# Minibinder substitutions against an antitoxin

Target, the antitoxin (possibly a single domain of it): MDVVTYSDARAQLKSVMDRAIHDKQEVVVTRKKGESVVVVSLETWNAVNETLHLLSTPNNASRLRASIAQLDAGTGEERELPE

Starting minibinder, 86 residues: SRVLDLLQSLGPAAVSLFFQLVGELAAGLMSEGDRREYERLLRMAERIAELYRRGEVDEAVRRENESLVREVAAFIERMIEKRRAQ

Modelled complex:
């Protein structure tokens, strides 16, 4: 895992993207308040989501949506888990 | 395997975090034996991630990580298969 500051990432965005894509290494970009984001390739992101989707069930997603709607009637809350 | 390919493309910290998410989604699929194996593998993943974070990585640690990634992939594939059977 590579860790870079925001300033370095801004100055060298292509390098950061190339490392995430070419080297298949996530890059952590840190900011002043200890906030961080992770840069990953789209290919990796899609594979993660596909794997998590294969472990999910329609029933679990349906039950979660029903529970959220029940708690949040009329307020418009977060989207439920992916199907 | 697509799971193995994914895990081989992740650093050890990301493997550990991803495996924690898998554990949450697959909790209802796990027998008691599965739970013990999951906990063993997760402890190994966390230890390896810590070694990498501290820069304490030699060839033995690299080999251990490669072996762990294969075991974690196999575990995840078994959980996917159990899900499909439901």
């Amino acid at each position: 895992m590579d860790v870079v500051t925001y300033s370095d990432a801004r100055a060298q965005l292509k390098s950061v993207m190339d490392r995430a894509i070419h080297d298949k290494q996530e890059v952590v970009v840190t900011r002043k308040k200890g906030e961080s984001v992770v840069v990953v390739s789209l290919e990796t992101w899609n594979a993660v989501n596909e794997t998590l989707h294969l472990l999910s069930t329609p029933n679990n997603a349906s039950r979660l949506r029903a529970s959220i709607a029940q708690l949040d009637a009329g307020t418009g809350e977060e989207r439920e888990l992916p199907e | 395997s697509r799971v193995l390919d994914l895990l081989q493309s992740l650093g050890p910290a990301a493997v550990s975090l991803f495996f924690q998410l898998v554990g949450e989604l697959a909790a209802g699929l796990m027998s008691e034996g599965d739970r013990r194996e999951y906990e063993r593998l997760l402890r190994m993943a966390e230890r390896i991630a810590e070694l990498y974070r501290r820069g304490e990585v030699d060839e033995a640690v690299r080999r251990e990580n490669e072996s762990l990634v294969r075991e974690v992939a196999a575990f995840i594939e078994r959980m996917i298969e159990k899900r499909r059977a439901q």

The target's site had a largely hydrophobic helical stretch, including W45, V48, T51, L52 and L55. Its strands contributed V3, V28 and V38, and its loops M1, V40 and the acidic E26.

All structures and binding outcomes here were computed, with no measurements behind them. Each mutant was compared with the parent, meaning the best design up to that point.

## The binder's outer helices

R2K in helix 1 was paired with R83Y in helix 4. The starting binder could not be placed reliably on the target, so neither arginine had known contacts. Checked in silico, the pair looked like a downgrade. The mutant's placement was also uncertain, and the conservative lysine swap could not be separated from the exchange of a charge for an aromatic ring.

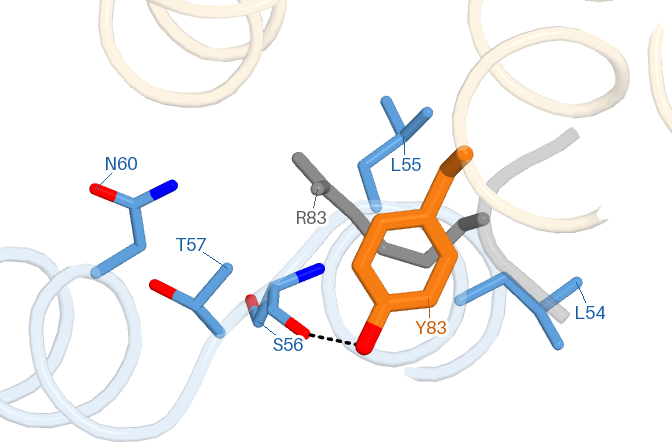
R83Y with target L54, L55, S56, T57 and N60, showing the old side chain in gray, the new one in orange and target residues in blue. Throughout, dashed lines are the polar contacts of just the one model drawn; some don't hold up in repeat predictions, and the text doesn't count them.

R83E reversed the charge at the same helix 4 position. The model said it weakened the interface. No dependable pose emerged to explain this, though the added negative charge may have mattered more than the missing arginine.

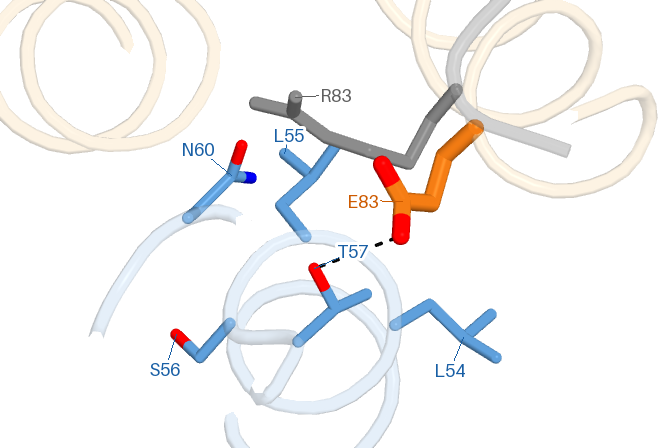
R83E with target L54, L55, S56, T57 and N60.

L6F replaced a helix 1 leucine, its partners unknown, with a larger aromatic residue. The model suggested lower affinity than before. The mutant had no clear placement, so a poor fit for the rigid ring was only a guess.

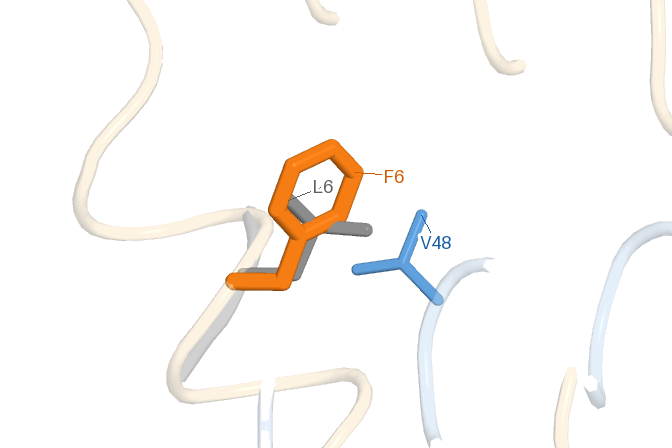
L6F with target V48, the old binder overlaid on the new pose.

## The binder's middle helices

A13V added a branched side chain early in helix 2, where the alanine's contacts were unresolved. It was predicted to bind neither more tightly nor more loosely than the parent. The pose stayed uncertain, and alanine was kept.

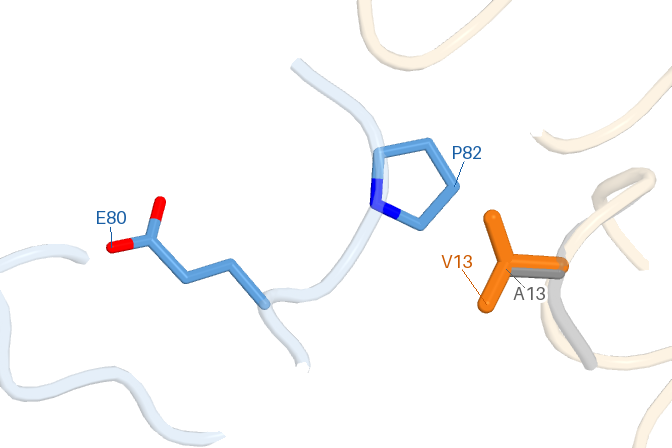
A13V with target E80 and P82, the old binder overlaid on the new pose.

A13F and R83L put large hydrophobic residues in helices 2 and 4, at positions still lacking assigned partners. In silico, this looked like a step down. Neither substitution was tested alone, and there was no trustworthy pose to help divide the blame.

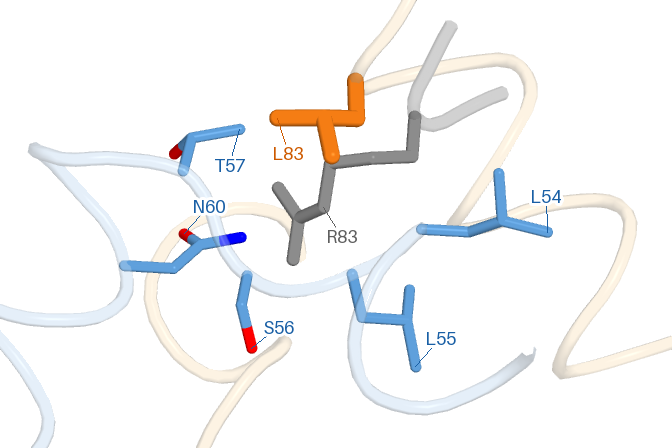
R83L with target L54, L55, S56, T57 and N60.

F18L exchanged a helix 2 ring, whose contacts were unknown, for a smaller hydrophobic side chain. According to the model, the interface was about as strong as before. L18 could be located against target L52, a natural pairing of leucines, but this brought no clear advantage and was not carried forward.

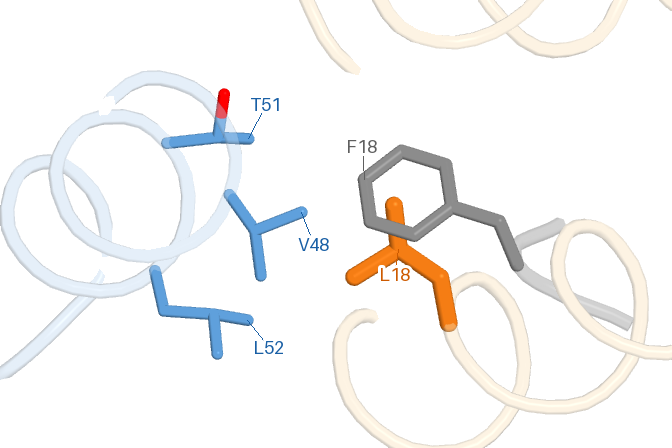
F18L with target V48, T51 and L52.

G33E and L42G added an acid and removed a leucine side chain in helix 3, where neither original residue had known partners. The model suggested that affinity stayed where it was. Without a reliable pose, two harmless changes could not be told from two that cancelled. The starting design remained the parent.

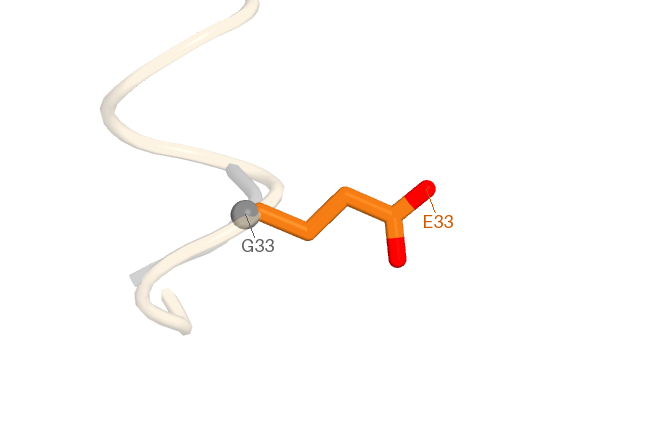
G33E, the old binder overlaid on the new pose, with no target residue near enough to draw.

A14M lengthened a helix 2 alanine that had no established contacts. It was predicted to make a tighter binder, and the mutant became the parent. The complex now had a defined pose, with M14 resting against target E26. The long, flexible methionine probably reached surface that a methyl group could not.

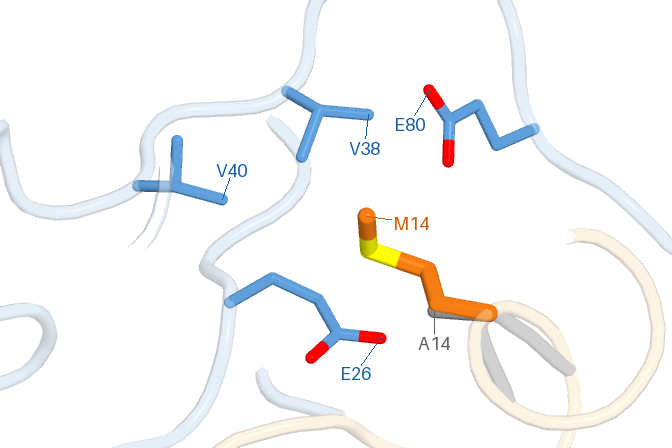
A14M with target E26, V38, V40 and E80, the old binder overlaid on the new pose.

## Around target T51 and V28

I76T put a smaller, polar residue in helix 4, where isoleucine had only grazed target T51. Checked in silico, it looked like a large upgrade, and it was kept.

T76 itself made no lasting contact with the target, but the pose shifted. Binder L6 now met target T51, binder P12 met target M1, and the backbone of binder A13 hydrogen-bonded to target E26. Binder S9 lost its contact with target K24 and its hydrogen bond to target T44, while binder F18 left target V48. The benefit seemed indirect, perhaps because less bulk at position 76 let the helices settle differently.

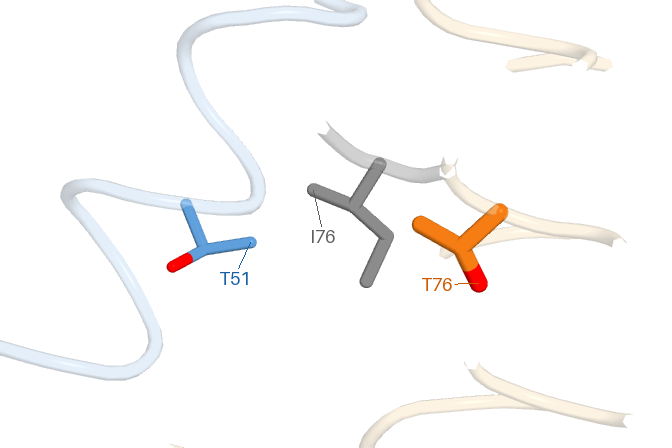
I76T with target T51.

L17I in helix 2 came with R53I in helix 3. The leucine had brushed target W45, and the arginine had lain against target V28. The model said the pair strengthened the interface, and both were carried forward.

I17 made only slight contact with target V38, I53 stayed on target V28, and binder M14 gained packing against target V38. Isoleucine plausibly suited a valine partner better than charged arginine did, although neither substitution could be credited alone.

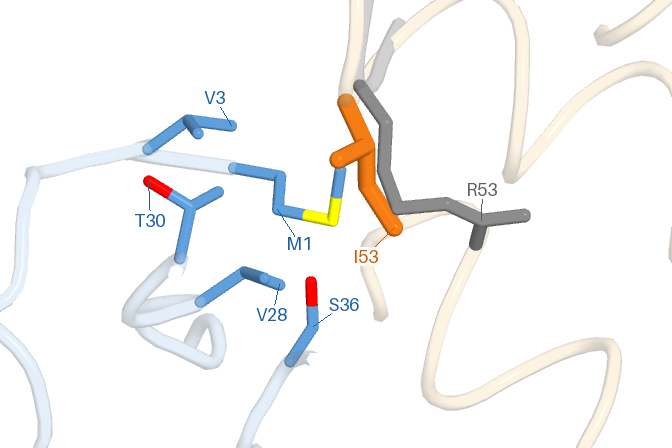
R53I with target M1, V3, V28, T30 and S36.

## Binder helix 2 along the site

F18Q placed an amide where the phenyl ring had covered target T51 and L52. The model suggested that this lowered affinity. Q18 touched target V48 instead, and the likely cost was the loss of hydrophobic packing around target L52.

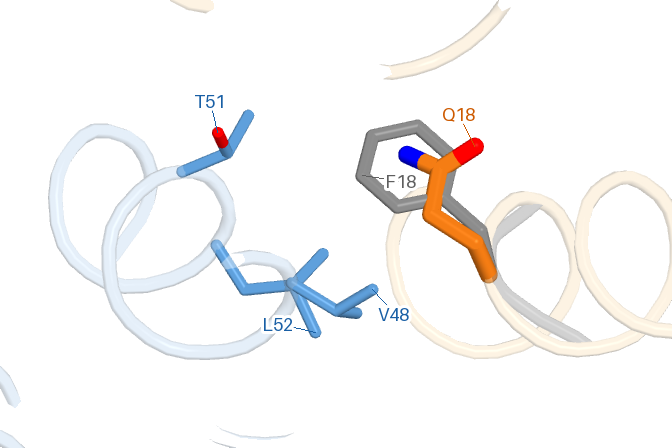
F18Q with target V48, T51 and L52.

A13S added a hydroxyl to the alanine that sat against target E26 and hydrogen-bonded to it through the backbone. The mutant was expected to bind about as tightly as the parent, which was retained. S13 kept both interactions, presumably because serine was still small and the bond needed only the main chain.

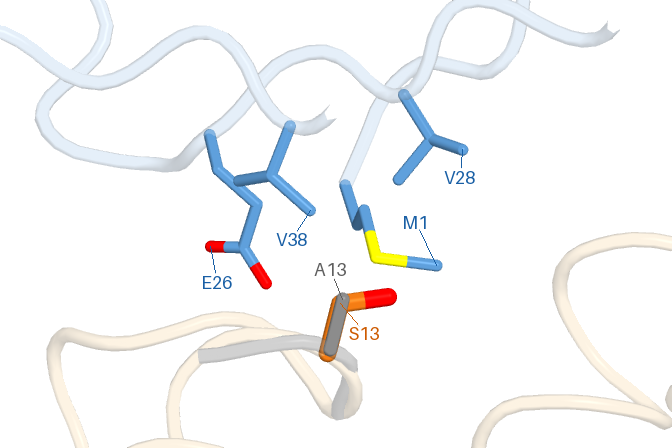
A13S with target M1, E26, V28 and V38.

L21Q altered a helix 2 leucine lying against target L52, and the accompanying E77L altered a helix 4 glutamate with no persistent partner on the target. In silico, the pair looked like a wash and was not kept. Q21 still met target L52, L77 remained unengaged, and binder L10 picked up target V48. Glutamine's methylene groups may have stood in for leucine, though offsetting effects were also possible.

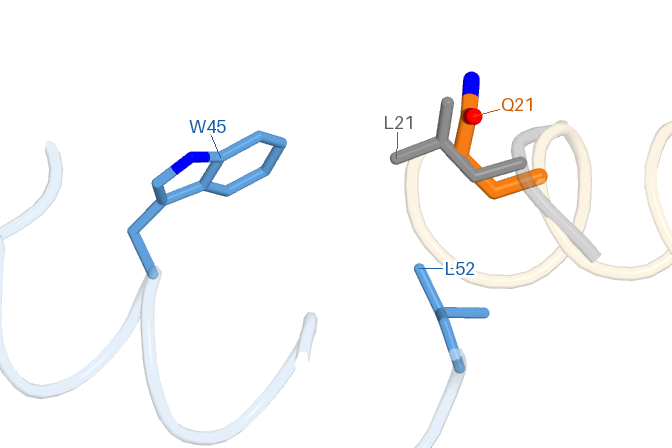
L21Q with target W45 and L52.

A13I brought a larger, branched side chain to the alanine position beside target E26. The model said it weakened the interface severely. Yet I13 kept the backbone bond and traded packing on target E26 for target M1 and V38, while binder L10 gained target V48.

These contacts did not explain the drop. Crowding was one possibility, since serine had been tolerated and valine had been neutral only in a parent without a defined pose.

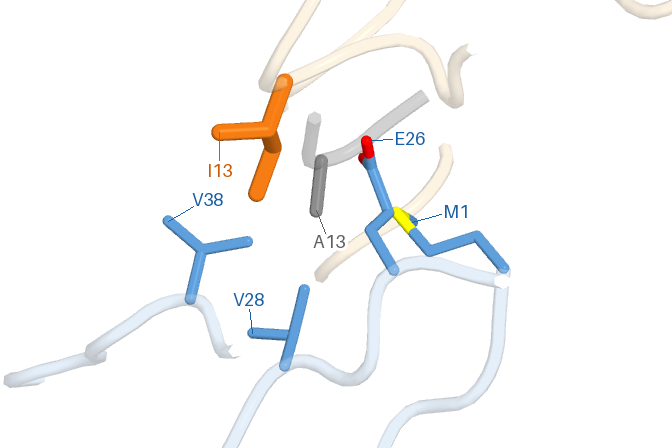
A13I with target M1, E26, V28 and V38.

M14H replaced the methionine that nestled among target E26, V38, V40 and W45 and made a backbone hydrogen bond to that glutamate. The model suggested far lower affinity than before. The mutant could no longer be placed with confidence. A shorter, rigid, polar ring probably could not fill this mostly hydrophobic space as methionine had.

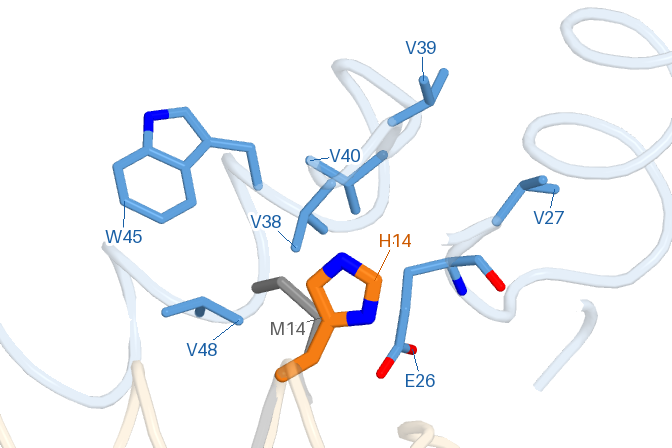
M14H with target E26, V27, V38, V39, V40, W45 and V48, the mutant overlaid on the parent's pose.

## Around target L55 and M1

R83A trimmed the helix 4 arginine that leaned on target L55 and hydrogen-bonded to its backbone. Predicted binding was neither tighter nor looser, so the parent stood. A83 lost the hydrogen bond but still touched target L55, suggesting that the bond had contributed little.

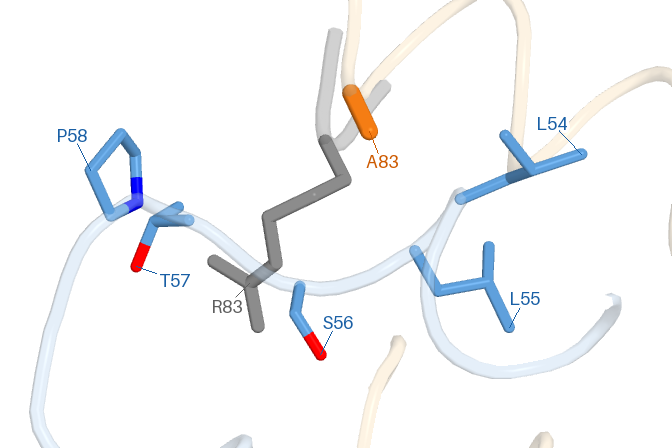
R83A with target L54, L55, S56, T57 and P58.

P12L replaced the proline at the start of helix 2, which had rested on target M1. Checked in silico, it looked like a large downgrade. L12 held no stable target contact, binder A13 lost its packing on target E26, and binder M14 lost target V40.

A new salt bridge from binder R2 to target E50 did not compensate, nor did packing of binder Y52 against target V3 and V28. Proline often suits the first turn of a helix, and here its rigidity may have held its neighbours in position.

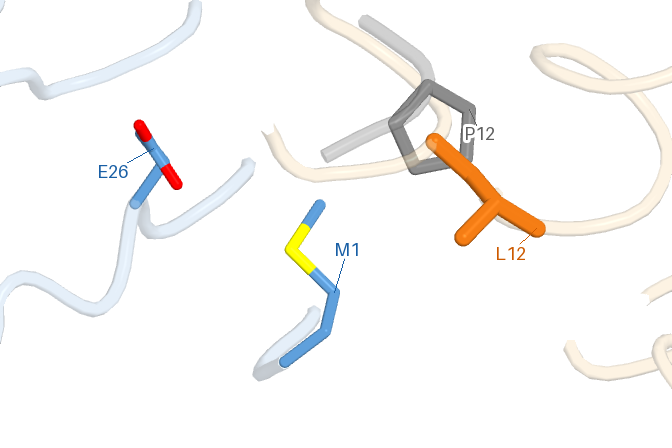
P12L with target M1 and E26.

## The whole interface

The best design carried A14M, L17I, R53I and I76T. Its interface was modelled with confidence, and it was predicted to bind far better than the start.

Best design: SRVLDLLQSLGPAMVSIFFQLVGELAAGLMSEGDRREYERLLRMAERIAELYIRGEVDEAVRRENESLVREVAAFTERMIEKRRAQ

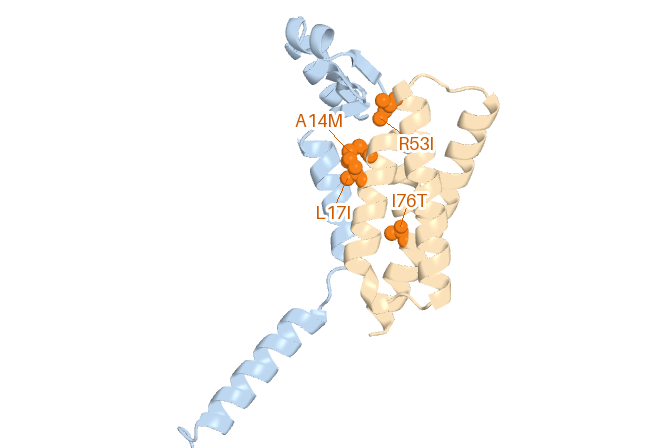
The final complex, with the target in pale blue, the binder in pale orange and side chains that differ from the start as orange spheres.

The predictions favored a binder that presented the start of helix 2 to target E26, which took hydrogen bonds from the backbone of binder G11, A13 and M14. This segment did best with proline at 12, a small residue such as alanine or serine at 13, and methionine at 14 reaching target V38, V40 and W45.

Elsewhere, the favored contacts were mostly hydrophobic. Binder L6, F18, L21, V22, L25 and I80 covered the target helix from A47 to L55, while binder Y52 and I53 met target M1 and V28, respectively. Threonine was strongly preferred to isoleucine at binder position 76, despite having no steady partner. Position 83 accepted alanine, and position 21 accepted glutamine alongside E77L.

The predictions argued most strongly against leucine at binder position 12, isoleucine at 13 and histidine at 14. Glutamine at 18 was also disfavored, as were phenylalanine at 6 and glutamate at 83, although those last two were tested only in the starting design.